The target was a bacterial MerR family transcriptional regulator.

Target sequence: MLIYRLYCFAGGEPVAHKSSEVSDMFDIEPRTLFVYESEHLIAPERTPTQRRRYSRRDIERVRLIRELTTVSGINLAGVKVIFSLMEAASKQRLPLPEADFPELAAARHLWE

Starting antibody Fv, with heavy (HC) and light (LC) chains each numbered sequentially: VH: QVQLVQSGAEVKKPGSSVKVSCKASGYSITKSFMHWVRQAPGQGLEWIGVIIPIFDETAYNQKFKGRATITADKSTSTAYMELSSLRSEDTAVYYCARTAFGDVESEYIMDVWGQGTLVTVSS VL: QIQLTQSPSSLSASVGDRVTITCSASSSVKWLYWYQQKPGKAPKAWIYKASNLASGVPSRFSGSGSGTDYTLTISSLQPEDFATYYCQQSSDNYDTFGGGTKVEIK

The predicted pose of the binder on its target:
């Protein structure tokens, strides 16, 4: 959160982040972000020169992917299933079992 | 078995073009970055560029920008590198090499290389 | 963009010697890789992310470094280690190789 807030202090409004900034936030190889995008887990916007720009929502999705993969030991196939289920649950207004899955409950707003 | 098989050796005249192919088997080319690297006789490795086939995005070493064109055909799982306006200095072995998409981040190295394609530009 | 300078360009050492190869970057990098190449062969993946050995690489090899300065070390040189070693960096989909270090057994 502190790193995210530091990047967001330009003029009071959030700025879109470039790949190098996101990779530094999470200490990941920048190509990992392309893999996440290829799996449709994040959807950065493109500048007129076709450079990727990551929104707050994209960064929070990356944070959730990192928690699921590194802490919970879930592979990307599992993360894709989880994201699909979160989307379906949001569309159906289904409650989450928050006590059992606090990391998903904390990330619920990404599908609202 | 993951493999990259390249097209055969070529002899070219200065000013012409060459197009080297690299067919991937044992995996989907859309699950990788595909690099092109060359090595002139007795010299080191020189990166030419990369394609990310799923996005059809390329990046080039500035030395080759304007002369090199990297493409991929996802339906045949084949990458191509075309080099135009050939000079004798372009005589080299040309390699394709992949960087696989990791299932769990981050071990991005050129882990599978083609056998190399010798391109000779005779003056 | 980022240039990688390897030192030395070549070296000769005896079997059993400790060998150290350096790779210096013109600006800070985080994702440095090493490759081994024997004459007439394609390069092989050797060390990824500065310090992690690729599959099948003998434990006498190690890598270290961060920022601009990286090393590959062979703790006890063996005859099969005769090869040229290349460092490589990747940033923003732009890769560069070092000039190579040729290791000769003497």
């Amino acid at each position: 959160m502190l790193i995210y807030r530091l990047y967001c202090f330009a003029g009071g409004e959030p700025v879109a982040h470039k790949s190098s900034e996101v990779s530094d936030m999470f200490d990941i190889e920048p190509r990992t972000l392309f893999v996440y995008e290829s799996e449709h887990l994040i959807a950065p916007e493109r500048t007129p020169t076709q450079r990727r720009r990551y929104s707050r929502r994209d960064i929070e999705r990356v944070r959730l992917i990192r928690e699921l993969t590194t802490v919970s030991g879930i592979n990307l196939a599992g993360v894709k299933v989880i994201f699909s289920l979160m989307e379906a649950a949001s569309k159906q207004r289904l409650p989450l079992p928050e006590a059992d899955f606090p990391e998903l409950a904390a990330a619920r707003h990404l599908w609202e | 078995q993951v493999q990259l098989v390249q097209s055969g050796a070529e002899v070219k005249k200065p000013g012409s073009s060459v197009k080297v192919s690299c067919k991937a088997s044992g995996y989907s080319i859309t699950k990788s970055f595909m690099h092109w690297v060359r090595q002139a006789p007795g010299q080191g490795l020189e990166w030419i560029g990369v394609i990310i086939p799923i996005f059809d995005e390329t990046a080039y070493n500035q030395k080759f920008k304007g002369r090199a064109t990297i493409t991929a055909d996802k339906s045949t799982s084949t990458a191509y590198m075309e080099l135009s306006s050939l000079r004798s200095e372009d005589t080299a072995v040309y390699y394709c090499a992949r960087t696989a998409f990791g299932d769990v981040e981050s071990e991005y190295i050129m882990d599978v290389w083609g056998q190399g394609t010798l391109v000779t530009v005779s003056s | 963009q980022i240039q990688l300078t390897q030192s030395p360009s070549s070296l000769s050492a005896s079997v059993g010697d400790r060998v150290t190869i350096t790779c210096s970057a013109s600006s800070s990098v985080k994702w440095l890789y090493w490759y081994q190449q024997k004459p007439g062969k394609a390069p092989k993946a050797w060390i990824y992310k500065a310090s992690n050995l690729a599959s099948g690489v003998p434990s006498r090899f190690s890598g270290s470094g961060s920022g601009t300065d990286y090393t590959l070390t062979i703790s006890s040189l063996q005859p099969e280690d005769f090869a040229t070693y290349y460092c490589q960096q990747s940033s923003d989909n732009y890769d560069t190789f070092g000039g190579g270090t040729k290791v000769e057994i003497k």

All structures and outcomes reflect a computational view of the interface, not laboratory measurements.

## Mutant 1

LC S90K, in CDR-L3, was predicted to be severely damaging. The serine had lightly touched target E29 and R31, and the mutant could not be placed reliably on the target. A long, positive side chain may have crowded or repelled R31. The starting design remained the running best.

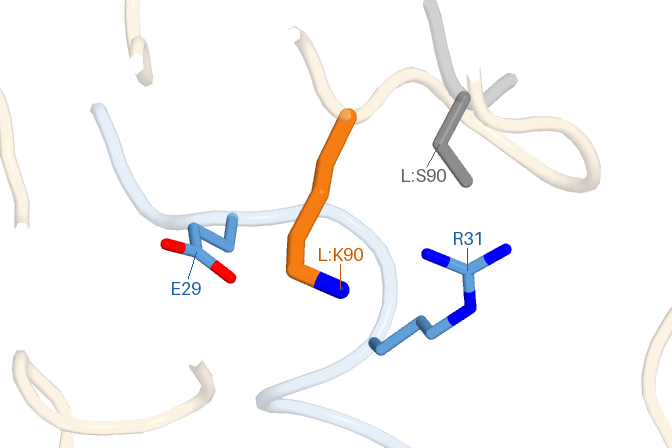
LC S90K beside target E29 and R31, with the old side chain gray, the new one orange and target residues blue. Here and below, any dashes link polar atoms that lie close in one sampled model; only those that persist from model to model count as bonds in the text.

## Mutant 2

With HC F33I in CDR-H1 and HC F101Q in CDR-H3, predicted affinity was far lower, and neither was kept. HC F33 had rested against target R31 and F34, and HC F101 against target V35. No dependable complex emerged. Losing aromatic cover over this helix was a plausible cause, although the two effects could not be separated.

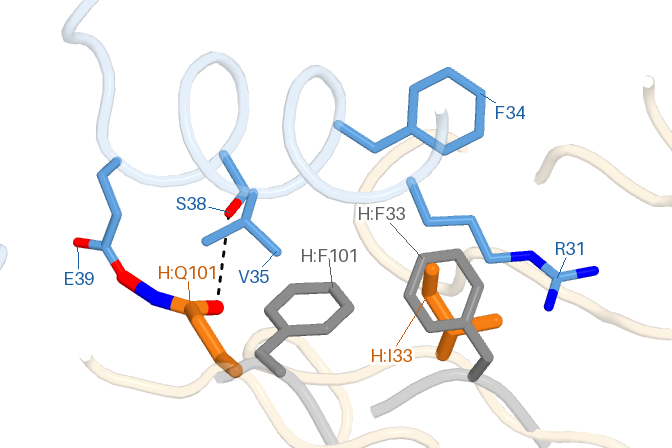
HC F33I and F101Q near target R31, F34 and V35.

## Mutant 3

HC E107K, in CDR-H3, was predicted to be advantageous and entered the running best. Neither side chain made a lasting contact with the target, so the contacts did not explain the benefit of this charge reversal.

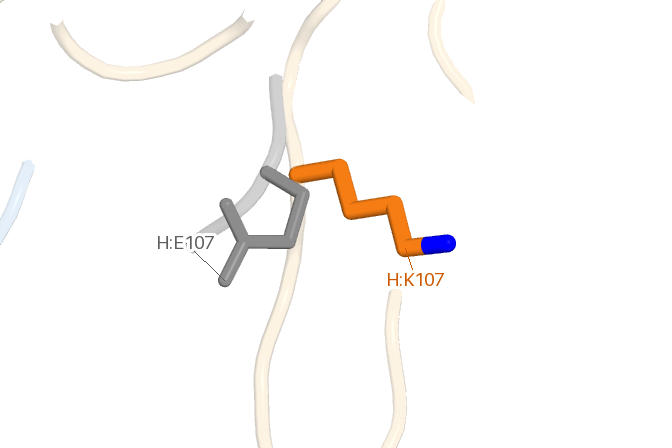
HC E107K, with no target residue close enough to be drawn.

## Mutant 4

The mutant pairing HC E105D and Y108F in CDR-H3 was predicted to bind more tightly and became the running best. HC E105, salt-bridged to target R66 in the starting design, had no stable contact by this stage; the shorter aspartate grazed target T32 and R66. HC F108 retained the tyrosine's packing against target E29, R31, T32 and V35 without its hydrogen bonds to R31 and T32. This suggested that the ring mattered more than the hydroxyl, though either replacement could have supplied the gain.

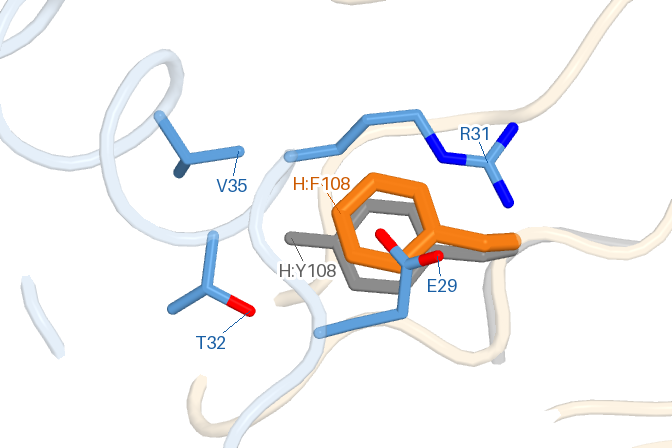
HC Y108F with target E29, R31, T32 and V35.

## Mutant 5

HC F101T in CDR-H3, together with LC N93Y in CDR-L3, was expected to hurt greatly and was dropped. The threonine still met target V35, while the tyrosine packed against target F34 and hydrogen-bonded to R52, where asparagine had only brushed R31 and F34. Target L76 gained a contact with HC V104 but lost its backbone hydrogen bond to HC D103. That loss, or the smaller side chain over V35, may have outweighed the added contacts.

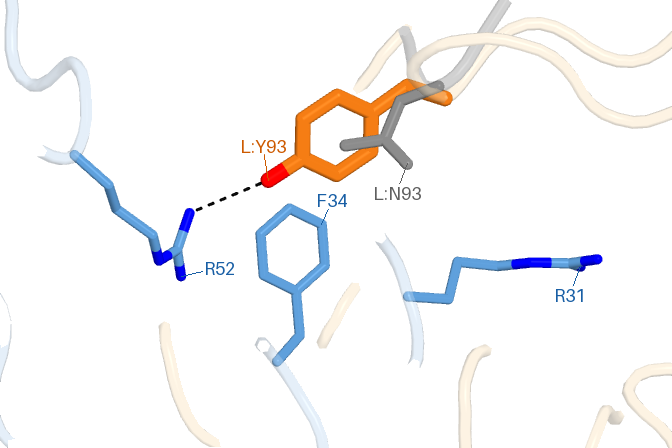
LC N93Y with target R31, F34 and R52.

## Mutant 6

LC Y33E, in CDR-L1, sharply lowered predicted affinity and was not retained. The tyrosine had made marginal contact with target E29 and R31, whereas glutamate held none. New contacts from LC N93 to target F34 and LC D95 to target R31 did not compensate. Removing the ring or placing an acid near target E29 may have been responsible.

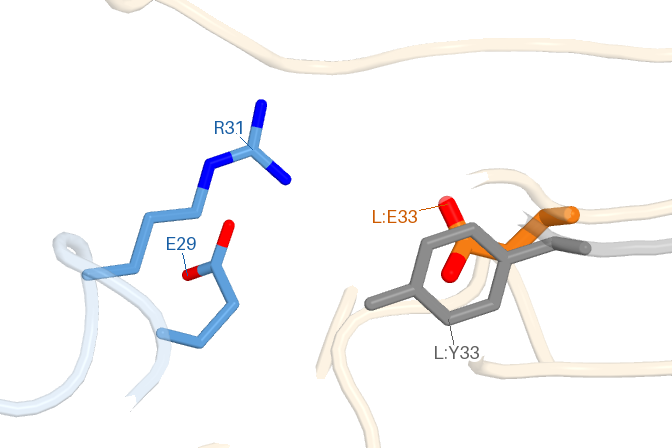
LC Y33E near target E29 and R31.

## Mutant 7

HC G102S in CDR-H3 and LC K30R in CDR-L1 were predicted to be tolerated, with no clear change, and the running best stood. The arginine formed salt bridges with target D24 and D27, where lysine had reached only D27, and the HC F108 backbone gained a hydrogen bond to target R31. Meanwhile, HC position 102 traded a faint contact with target L76 for one with V35, and HC D103 and V104 lost contacts with target L76, T69 and N75. Gains and losses may have cancelled.

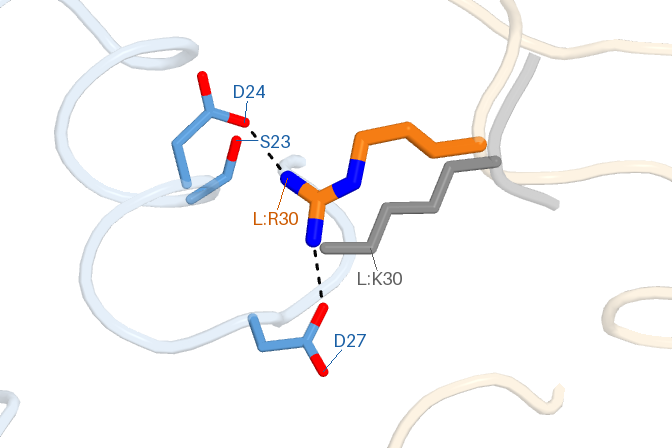
LC K30R with target S23, D24 and D27.

## Mutant 8

Combining HC F33R and F108E with LC W31Y and S90W was predicted to be highly damaging, and all were discarded. No reliable binding arrangement was found. Three replacements altered aromatics covering target I28 to V35, including LC W31 in CDR-L1, which had lain against I28 and E29. Charges in place of rings, or added bulk at LC position 90, may have disrupted this packing.

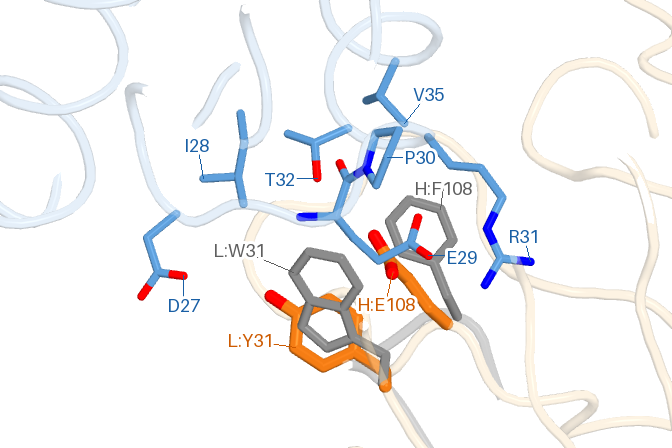
HC F108E and LC W31Y laid onto the earlier design's pose, with target D27 to T32 and V35.

## Mutant 9

The mutant carrying HC K31R, E57W, V104L and S106V, spread over all three HC loops, was predicted to bind far more weakly and was set aside. Its position on the target was uncertain. Previously, HC K31 had paired with target E39, HC E57 had bridged target R46 and R52, HC V104 had met target T69 and N75, and HC S106 had grazed target V35. Removing the acid from the two arginines was a plausible, though unisolated, cause.

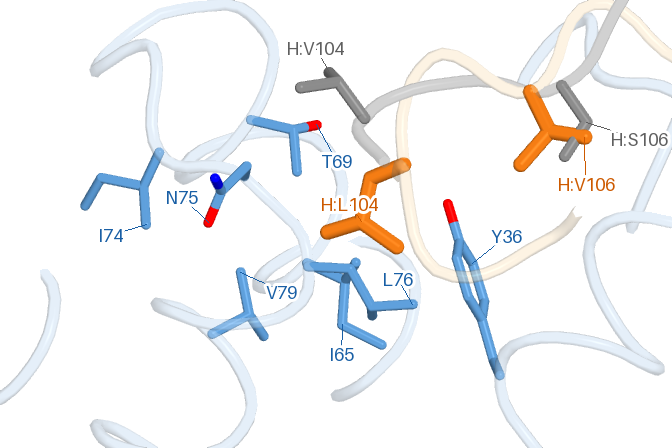
HC V104L and S106V with target residues including Y36, T69, N75 and L76.

## Mutant 10

With HC D105P and F108H plus LC S90T and S91Y, all in the third CDRs, predicted affinity fell steeply, leaving the running best unchanged. The histidine hydrogen-bonded to target T32 but gave up packing against T32 and V35. Proline kept the aspartate's faint contacts, threonine packed against target R31, and LC position 91 remained unengaged. HC D103 and V104 lost their hold on target L76, T69 and N75, suggesting that CDR-H3 had shifted.

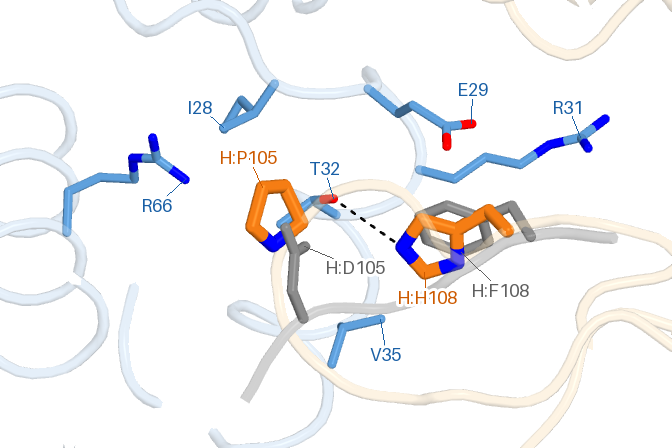
HC F108H and D105P with target residues including E29, R31, T32, V35 and R66.

## Mutant 11

HC F108H alone was predicted to be damaging, so phenylalanine stayed. Histidine again kept contact with target E29 and R31 and exchanged packing against T32 and V35 for a hydrogen bond to T32. The backbone bond between HC D103 and target L76 also disappeared. This site appeared to prefer a larger, less polar ring, although the milder decline suggested that histidine explained only part of mutant 10's result.

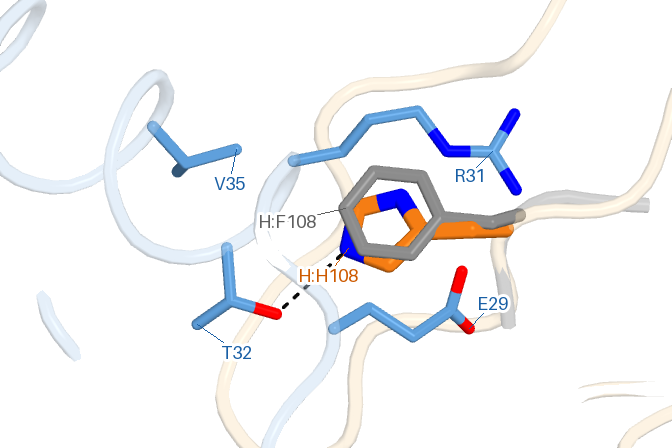
HC F108H with target E29, R31, T32 and V35.

## Mutant 12

HC S106G together with LC K30R, S90T and Y94I was expected to help, and all four were carried forward. LC R30 again bridged target D24 and D27, and LC T90, with its extra methyl group, packed against target R31 where serine had only skimmed it. HC G106 in CDR-H3 and LC I94 in CDR-L3 had no persistent contacts. HC D103 now used its side chain instead of its backbone to bond to the backbone of target L76. No single replacement could be credited, and K30R and S90T had each appeared earlier in mutants that brought no gain.

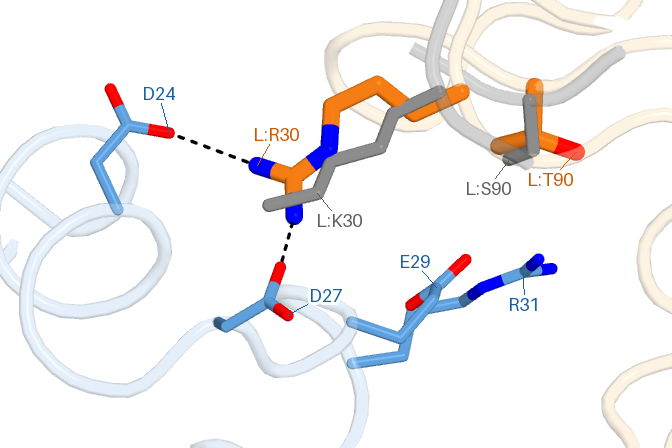
LC K30R and S90T with target D24, D27, E29 and R31.

## Mutant 13

HC V104Q and F108V with LC R30E and W31H gave much lower predicted affinity and were rejected. The mutant had no trustworthy placement. Glutamate at LC position 30 would probably have repelled target D24 and D27. The other replacements may have weakened packing by HC V104 against target T69, and by HC F108 and LC W31 along target I28 to V35.

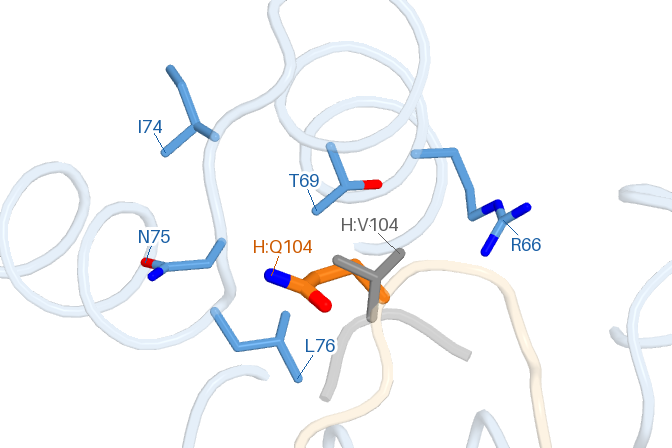
HC V104Q with target R66, T69, I74, N75 and L76.

## Mutant 14

HC F33R, F55L and F101V with LC T90G were predicted to be strongly damaging and were not adopted. No convincing complex was obtained. HC F55, in CDR-H2, had covered target F34, E37 and S38, while the other three residues had met target R31, F34 and V35. Removing three rings from one helix probably cost too much packing, but individual effects were unresolved.

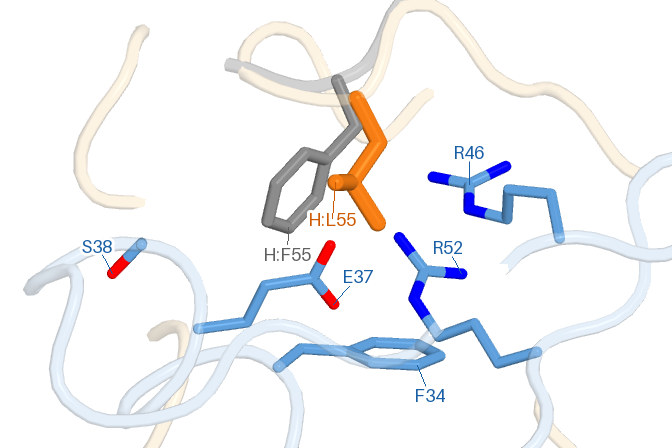
HC F55L laid onto the earlier design's pose, with target F34, E37, S38, R46 and R52.

## The final design and what the predictions favored

Mutant 12 was the overall best, carrying HC E105D, S106G, E107K and Y108F and LC K30R, S90T and Y94I. It was predicted to bind far more tightly than the starting design, and its interface was modelled with moderate confidence.

Final sequence: VH: QVQLVQSGAEVKKPGSSVKVSCKASGYSITKSFMHWVRQAPGQGLEWIGVIIPIFDETAYNQKFKGRATITADKSTSTAYMELSSLRSEDTAVYYCARTAFGDVDGKFIMDVWGQGTLVTVSS VL: QIQLTQSPSSLSASVGDRVTITCSASSSVRWLYWYQQKPGKAPKAWIYKASNLASGVPSRFSGSGSGTDYTLTISSLQPEDFATYYCQQTSDNIDTFGGGTKVEIK

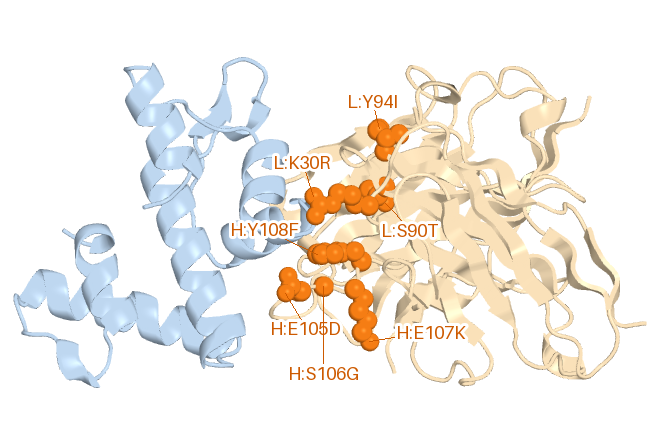
The whole final complex, with the target pale blue, the binder pale orange and side chains that differ from the start as orange spheres.

The predictions favored aromatic cover over target I28 to S38, supplied by HC F33, F55, F101 and F108 and LC W31, with HC I52 and I54 alongside. Among these, only HC position 108 was tested alone. Complementary charges surrounded this core: HC K31 faced target E39, HC E57 faced R46 and R52, HC D105 faced R66, and LC R30 faced D24 and D27. HC D103 and V104 added contacts with target T69, N75 and L76.

The predictions also favored lysine over glutamate at HC position 107, tyrosine over glutamate at LC position 33, and a compact serine or threonine at LC position 90. They disfavored lysine at that last site, histidine at HC position 108, and combinations that removed core rings or the surrounding charge pairs, even when new hydrogen bonds formed.